# Mutational analysis of a minibinder against a Pseudomonas antitoxin subunit

The target is the antitoxin subunit of a Pseudomonas toxin-antitoxin system.

Target sequence: MSAKKKIEPTDGAHTKVDRVGTAKSRNAEAALALLKNNQPAVALTDTPRATHMVAILLHGDVSDDRMEIYRAVRNGFPLQSVIDMIEHSDVYKRYGVLSRIVGASDRTLARRLKSPEEVLTSEQSTRALYYAEVLEKATDVLGSRELAEQWMVKPARGLDGEMPIDLISNSVGYELVTDFLTRIEYGVY

Starting binder sequence: MEEEIEELRKIVHIMMKILIPYIKSQKESLSEEEREILYEIFFFLMDLWFDLDDILKEIKKEKQ

The predicted pose of the binder on its target:
């Protein structure tokens, strides 16, 4: 009968797990501290909604009601809300997403920026919502905002070589991009 | 033939599903270079998955 079924793994593997395990240990320790500390979690609760792109557009909690989102788009977002949303993404700033949403030349956009409290049209607000929702879905599916933003500007074979950021300014492109992410998430067919 | 391509596509999807939570859990442990390599691997897997999916769609249309 072979008795060597549990020859010790190399001590180096356990030590290497300790470096990675130290990261795991720190994550577990941080999680326990959050659970034990009664009020740093309160501060975190006050902050997280500000980073959700759709919440920035709505000035509130996204999870409540899809009819609320519909009404907000119908009424139009203030231009300031769209500016605020874009300021949360270096890629959206760099790739001119504001002008794509407004559908205007740089000169016309500069004029609109003098009155950022004015609301956008329903069509412009829909485009703003598309950009916000795609980045949030990509962040969720791809695991990080950094990877999601890199993906937004990477030509994708699943999109016929187009970059996602170039497609999402209309409903057909929005559907193509969200379907892409859903297929990656679930691995359908 | 169809079954082998479907198995490959499932394997590629599994690789992506393993890589995502690994990157998330190791965010601070990975060097910038290591993260970039993993991102490039992930993008390669995404492209491969869609190529395999296209092949499967062509095969399934022919069986109709």
């Amino acid at each position: 009968m072979s008795a060597k079924k549990k020859i010790e793994p190399t001590d180096g593997a356990h030590t290497k797990v300790d470096r990675v395990g130290t990261a795991k240990s720190r994550n577990a320790e941080a999680a326990l501290a959050l659970l034990k500390n009664n009020q740093p979690a309160v501060a975190l609760t006050d902050t997280p909604r500000a980073t959700h792109m759709v919440a920035i557009l709505l000035h509130g909690d996204v999870s409540d009601d899809r009819m609320e989102i519909y009404r907000a788009v119908r009424n139009g977002f203030p231009l300031q809300s769209v500016i605020d949303m874009i300021e949360h993404s270096d890629v959206y700033k760099r790739y001119g997403v504001l002008s794509r949403i407004v559908g205007a030349s740089d000169r016309t956009l500069a004029r609109r920026l003098k009155s950022p409290e004015e609301v956008l049209t329903s069509e412009q607000s829909t485009r703003a919502l598309y950009y916000a929702e795609v980045l949030e879905k990509a962040t969720d599916v791809l695991g990080s905002r950094e990877l999601a933003e890199q993906w937004m500007v990477k030509p994708a074979r699943g999109l016929d070589g187009e970059m996602p950021i170039d497609l999402i300014s209309n409903s057909v492109g929005y559907e193509l991009v969200t379907d892409f992410l859903t297929r990656i998430e679930y691995g359908v067919y | 033939m169809e079954e082998e391509i479907e198995e490959l596509r499932k394997i590629v999807h599994i690789m992506m599903k393993i890589l995502i939570p690994y990157i998330k859990s190791q965010k601070e442990s990975l060097s910038e270079e290591e993260r970039e390599i993993l991102y490039e691997i992930f993008f390669f897997l995404m492209d491969l998955w869609f190529d395999l999916d296209d092949i499967l769609k062509e095969i399934k249309k022919e069986k109709q």

All structures and effects on binding described here are computational predictions, not measurements.

## Variant 1

Mutating the starting binder's Arg35 to Asn and Phe50 to Leu lowers predicted affinity. Both lie in helix 2. Asn35 lacks the charge for arginine's salt bridge with target Glu146, although binder Lys27 picks up that pairing as the pose shifts. Leu50 still meets target Phe180, Arg183 and Ile184 but no longer reaches Gly158. Either loss may matter, and the starting design remains the incumbent.

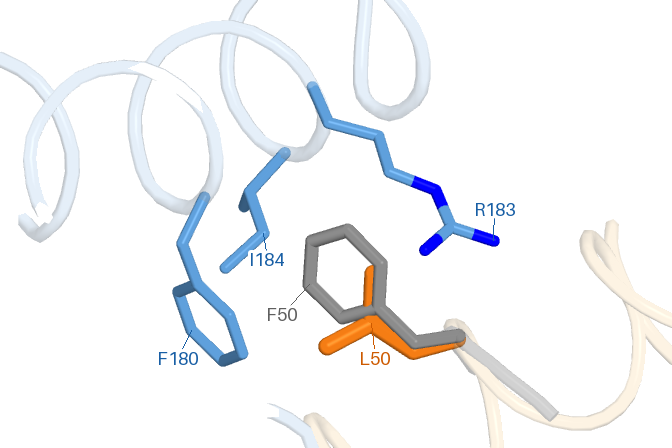
Phe50 to Leu beside target Phe180, Arg183 and Ile184, with the old side chain gray, the new one orange and target residues blue. In every panel, a dashed line is a polar contact in that particular model; only those that persist from model to model count as bonds in the text.

## Variant 2

With Ser29 to Ala in helix 1 and Leu56 to Ile in helix 2, predicted affinity is essentially unchanged. Neither position holds a steady target contact before or after, which may explain the tolerance. The mutations are not retained.

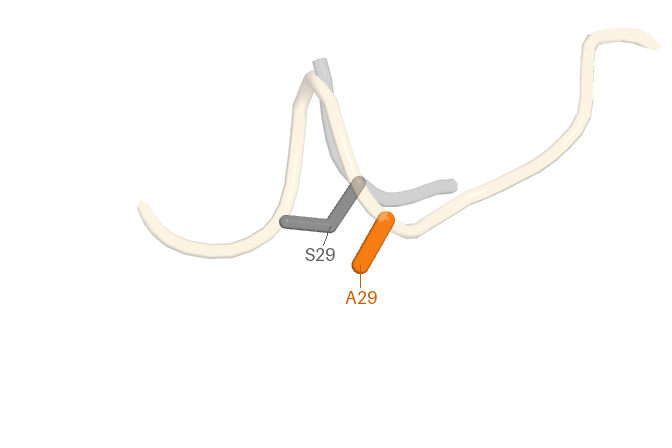
Ser29 to Ala, with no target residue near enough to draw.

## Variant 3

Ile20 to His and Glu40 to Asp give a far poorer predicted binder, which cannot be placed reliably on the target. In the incumbent, Ile20 of helix 1 rests against target Leu142, and Glu40 of helix 2 pairs with target Lys154. A polar ring may suit that leucine badly, and the shorter acid may miss the lysine.

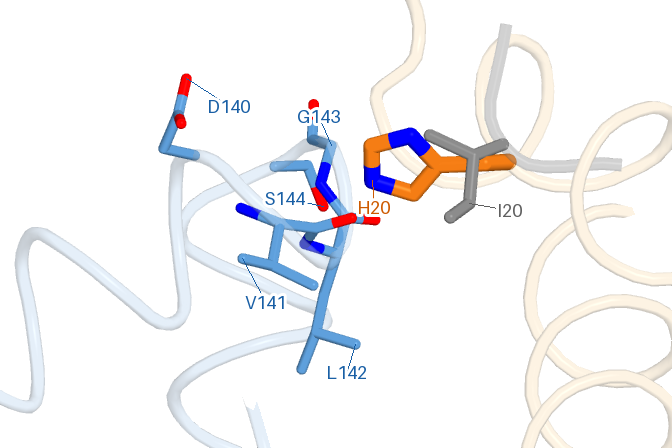
Ile20 to His, overlaid on the earlier pose near target Asp140 to Ser144.

## Variant 4

The modelled interface deteriorates with Lys17 to Arg and Ile20 to Ala, both in helix 1. Lys17 hydrogen-bonds to the backbone of target Glu185, whereas arginine only brushes target Asn37 and Gln39. Ala20 scarcely reaches target Leu142 and Leu147. Lost hydrophobic contact is a plausible cause, though it cannot be separated from the lost hydrogen bond.

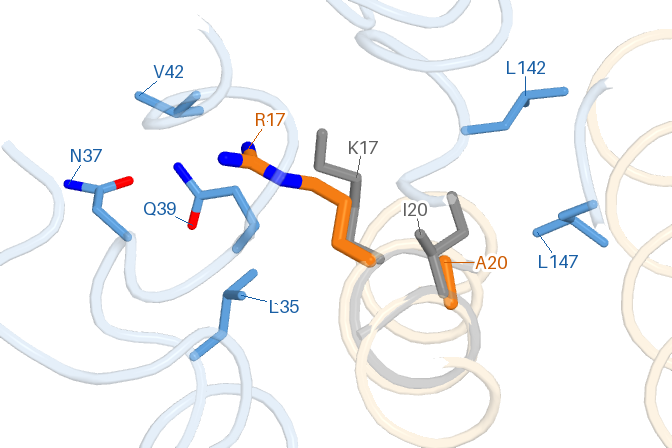
Lys17 to Arg and Ile20 to Ala, with target residues including Asn37, Gln39, Leu142 and Leu147.

## Variant 5

The variant carrying Arg9 to Phe and Phe43 to Ile underperforms in silico. In helix 1, Phe9 lies against target Val188, replacing arginine's packing and hydrogen bond at Tyr189. In helix 2, Phe43 spans target Leu147, Gln150, Trp151 and Lys154, of which isoleucine keeps only Lys154. Binder Phe42 also leaves target Leu147, suggesting that this patch needs a broad ring to cover it.

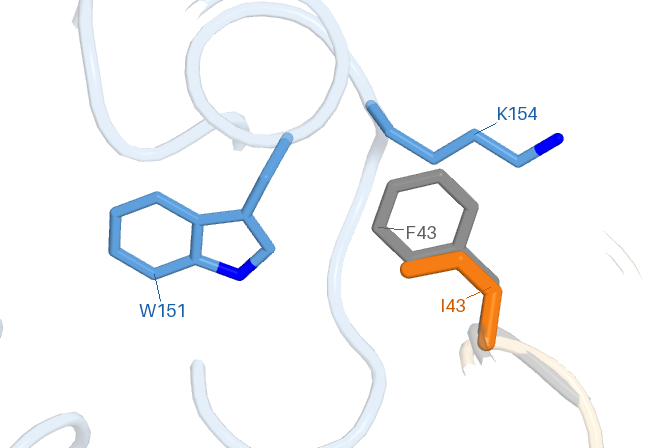
Phe43 to Ile beside target Trp151 and Lys154.

## Variant 6

With Ile23 to Thr and Ser25 to Ala, the design is predicted to bind more tightly. Neither helix 1 position previously had a steady partner. In the shifted pose, Thr23 donates a hydrogen bond to the backbone of target Leu142, bonds through its own backbone to Ser144 and contacts Leu147. The backbones of binder Lys24 and Ala25 engage target Thr47.

These additions may outweigh the loss of binder Glu40's salt bridge. Both mutations are carried forward in the new incumbent.

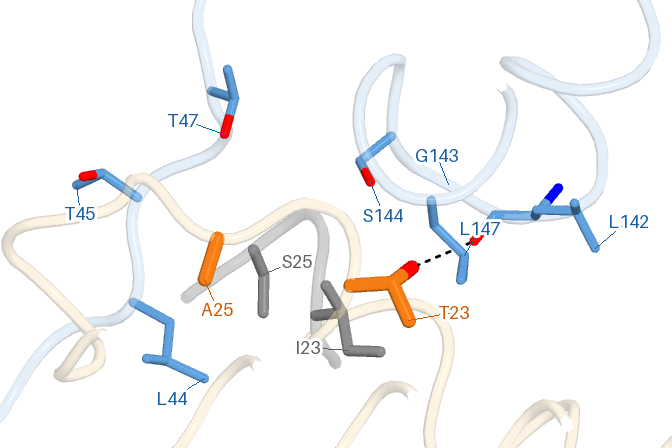
Ile23 to Thr and Ser25 to Ala, with target residues including Thr47, Leu142, Ser144 and Leu147.

## Variant 7

Predicted affinity is lower after Met46 to Ser and Asp53 to Glu in helix 2. Met46 packs against target Leu142, Phe180 and Ile184, while serine merely grazes the latter two. Glu53 preserves the salt bridge with target Arg183 and adds contact with Tyr189. The pose moves, and binder His13 and Tyr22 lose contacts, so the cost may reflect this rearrangement as much as either side chain.

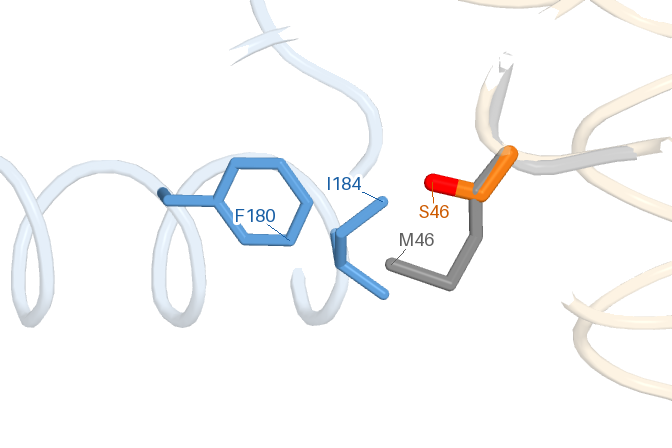
Met46 to Ser beside target Phe180 and Ile184.

## Variant 8

Combining Leu19 to His, Ile20 to Tyr, Lys24 to His and Trp49 to Tyr makes the modelled interface deteriorate sharply. Position 19 stays out of contact. Tyr20 moves from target Leu142 to Gly143, and His24 loses lysine's contacts with target Thr47 and Gly143. In helix 2, Tyr49 exchanges packing against target Arg183, Gly187 and Val188 for a hydrogen bond to the Val188 backbone. No single cause is isolated, but replacing Ile20 again accompanies a decline.

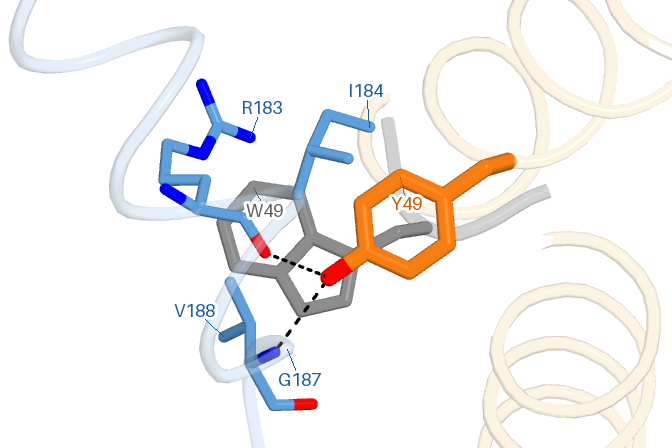
Trp49 to Tyr beside target Arg183, Ile184, Gly187 and Val188.

## Variant 9

Tyr39 to Glu together with Asp53 to Glu is predicted to bind much more weakly. Tyr39, in helix 2, hydrogen-bonds to target Ser144 and Glu146 and lies across Glu146, Leu147 and Gln150. Glutamate still reaches Leu147 and bonds to Gln150, but brings a negative charge close to Glu146. Since Glu53 keeps its salt bridge with target Arg183, repulsion and the missing ring at position 39 are the likelier explanation.

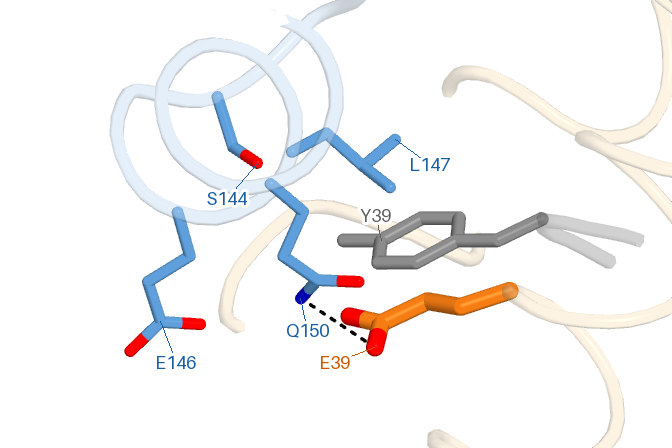
Tyr39 to Glu beside target Ser144, Glu146, Leu147 and Gln150.

## Variant 10

Pairing Tyr39 to Glu with Met46 to Ser gives a far lower predicted affinity. The model finds no dependable binding arrangement, so new contacts cannot be assigned. The large decline in both Glu39 variants supports the inference that an acid is unsuitable beside target Glu146.

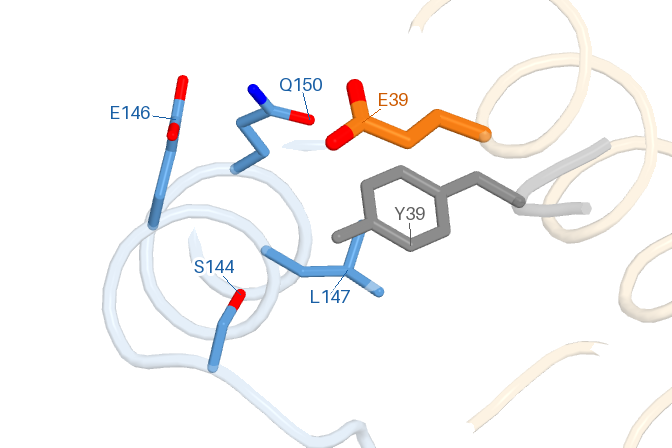
Tyr39 to Glu, shown with target Ser144, Glu146, Leu147 and Gln150.

## Variant 11

Ile18 to Ala with Trp49 to Phe outperforms the incumbent in silico. Position 18, in helix 1, has no steady target contact in either form. Phe49 keeps tryptophan's packing against target Arg183 and Gly187 and trades Val188 for Ile184, while binder Asp53 gains contact with target Tyr189. A compact, nonpolar ring may fit here better than tryptophan or tyrosine, although Ala18 could also contribute. This variant becomes the incumbent.

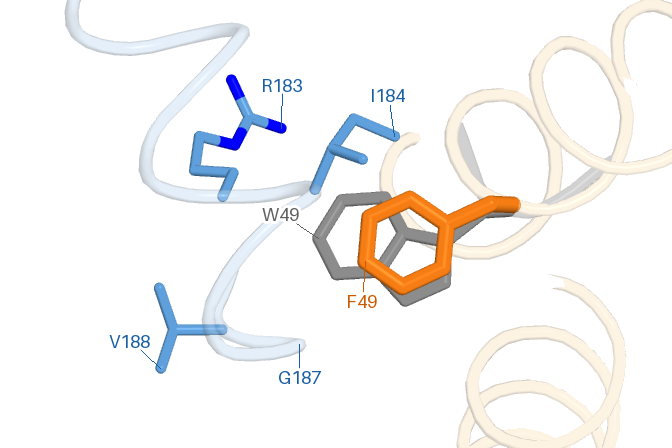
Trp49 to Phe beside target Arg183, Ile184, Gly187 and Val188.

## Variant 12

The modelled interface improves with Arg9 to Gly, Pro21 to Ala, Lys27 to Gln and Met46 to Ser. Gly9 gives up hydrogen bonds to the backbone of target Gly187 and Val188, Ala21 loses contact with target Pro40, and position 27 remains marginal. Ser46 loses methionine's packing against target Trp151 and Phe180. As the pose shifts, binder Thr23 leaves target Leu142 and Leu147, while binder Asp47 gains a hydrogen bond to the backbone of target Arg157.

These changes, mostly losses, do not explain the result. Removing proline may regularize helix 1, and the effect of Ser46 may depend on its background. All four mutations pass into the new incumbent.

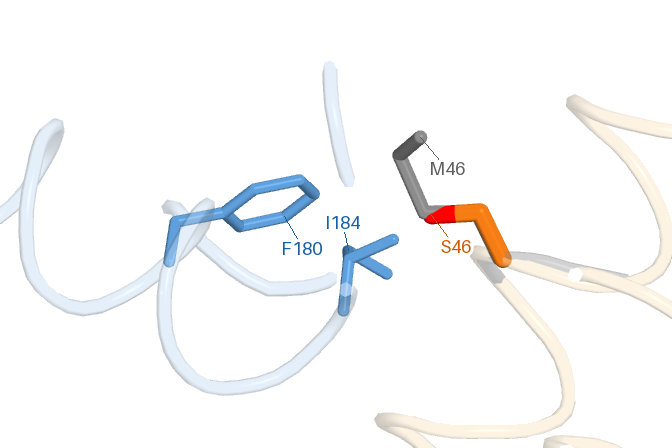
Met46 to Ser, shown with target Phe180 and Ile184.

## Variant 13

Ile11 to Asp and Phe50 to Ile yield a poorer predicted binder. Position 11, in helix 1, has no steady partner either way. Ile50 retains target Phe180 and Arg183 but loses Gly158 and Ile184, and a new salt bridge from binder Asp54 to target Arg183 does not appear to compensate. As with leucine, an aliphatic side chain seems to cover this site less well than phenylalanine.

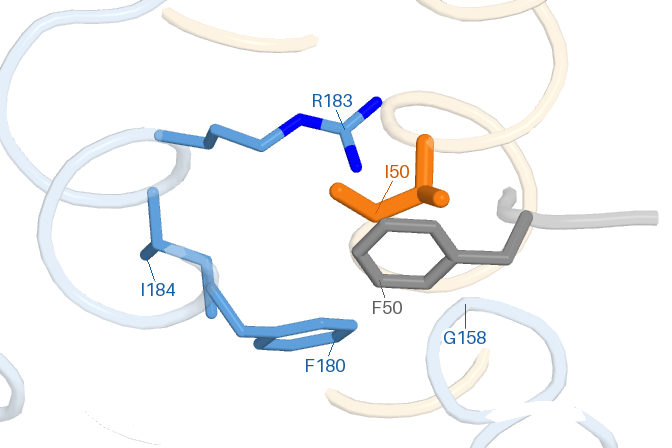
Phe50 to Ile beside target Gly158, Phe180, Arg183 and Ile184.

## Variant 14

Predicted affinity falls with Ala18 to Ile and Phe43 to Trp. Ile18 packs against target Leu32 and Leu35, where alanine only skims Leu35. Trp43 keeps target Leu147, Trp151 and Lys154 and hydrogen-bonds to Gln150. Elsewhere, binder Lys24 leaves target Gly143 and binder Asp47 loses its hydrogen bond to target Arg157. The added bulk may disturb these contacts, but which mutation is responsible is unresolved.

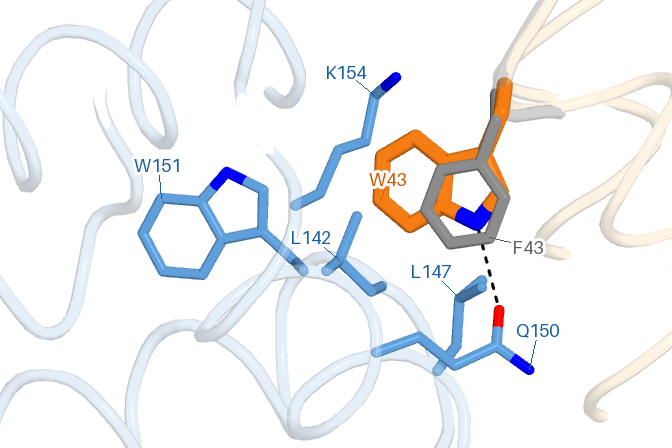
Phe43 to Trp beside target Leu142, Leu147, Gln150, Trp151 and Lys154.

## Variant 15

Ile14 to Leu and Lys24 to Ser, both in helix 1, leave predicted affinity about the same. Leu14 makes only a glancing new contact with target Asn38. Ser24 preserves packing against target Gly143 and adds a hydrogen bond to its backbone, and binder Gln27 bonds to target Glu146. These peripheral bonds seem to add little, and the incumbent stands.

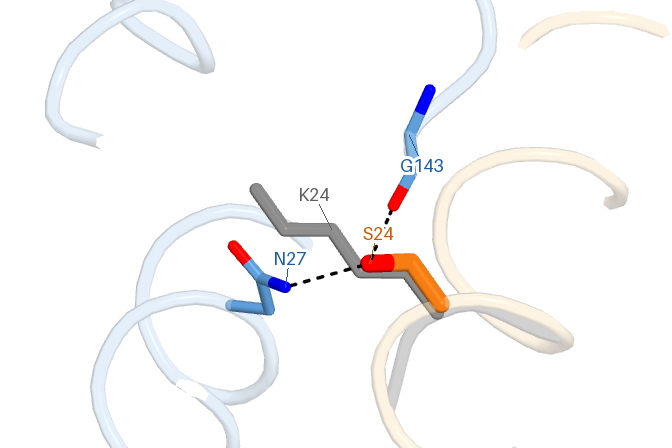
Lys24 to Ser beside target Asn27 and Gly143.

## Variant 16

With Tyr39 to Lys, Phe42 to Pro, Phe43 to Leu and Asp47 to Leu, the design underperforms severely in silico and has no reliable pose. The mutations remove the aromatic rings surrounding target Leu147 and the hydrogen bond to the backbone of target Arg157. Proline probably also distorts helix 2.

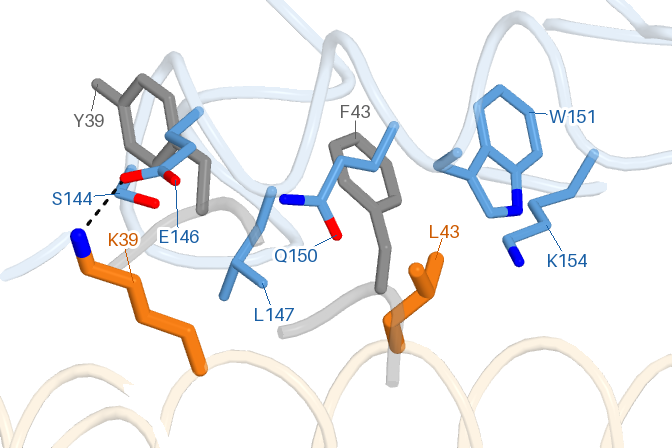
Phe43 to Leu and Tyr39 to Lys, with target residues including Glu146, Leu147, Gln150 and Trp151.

## Final design and target preferences

The best design is variant 12, a far better predicted binder than the start, with a confidently modelled interface. It carries Arg9 to Gly, Ile18 to Ala, Pro21 to Ala, Ile23 to Thr, Ser25 to Ala, Lys27 to Gln, Met46 to Ser and Trp49 to Phe.

Final binder sequence: MEEEIEELGKIVHIMMKALIAYTKAQQESLSEEEREILYEIFFFLSDLFFDLDDILKEIKKEKQ

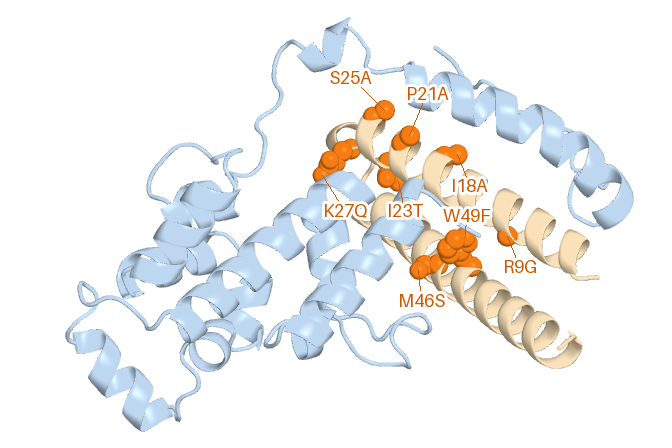
The final complex, with the target pale blue, the binder pale orange and side chains that differ from the start as orange spheres.

The predictions favor an aromatic face on helix 2. Binder Tyr39, Phe42 and Phe43 cover the target surface around Leu142, Leu147, Gln150 and Trp151, while Phe49 and Phe50 cover the region around Phe180, Arg183 and Ile184. Helix 1 adds hydrophobic Met16 and Ile20 against target Ile184 and Leu142, and its His13 and Lys17 hydrogen-bond to the target backbone at Ile184, Glu185 and Gly187.

Complementary charges border this core: binder Arg35 pairs with target Glu146, Glu40 with Lys154, Asp51 with Arg157, and Asp53 with Arg183. Small side chains are tolerated at binder positions 9, 18 and 21, and at 46 in the final background.

Although mutations were always tested in combination, the predictions argue against an acid at binder position 39, aliphatic residues at 43 or 50, tryptophan at 43, alanine or polar rings at 20, and proline within helix 2.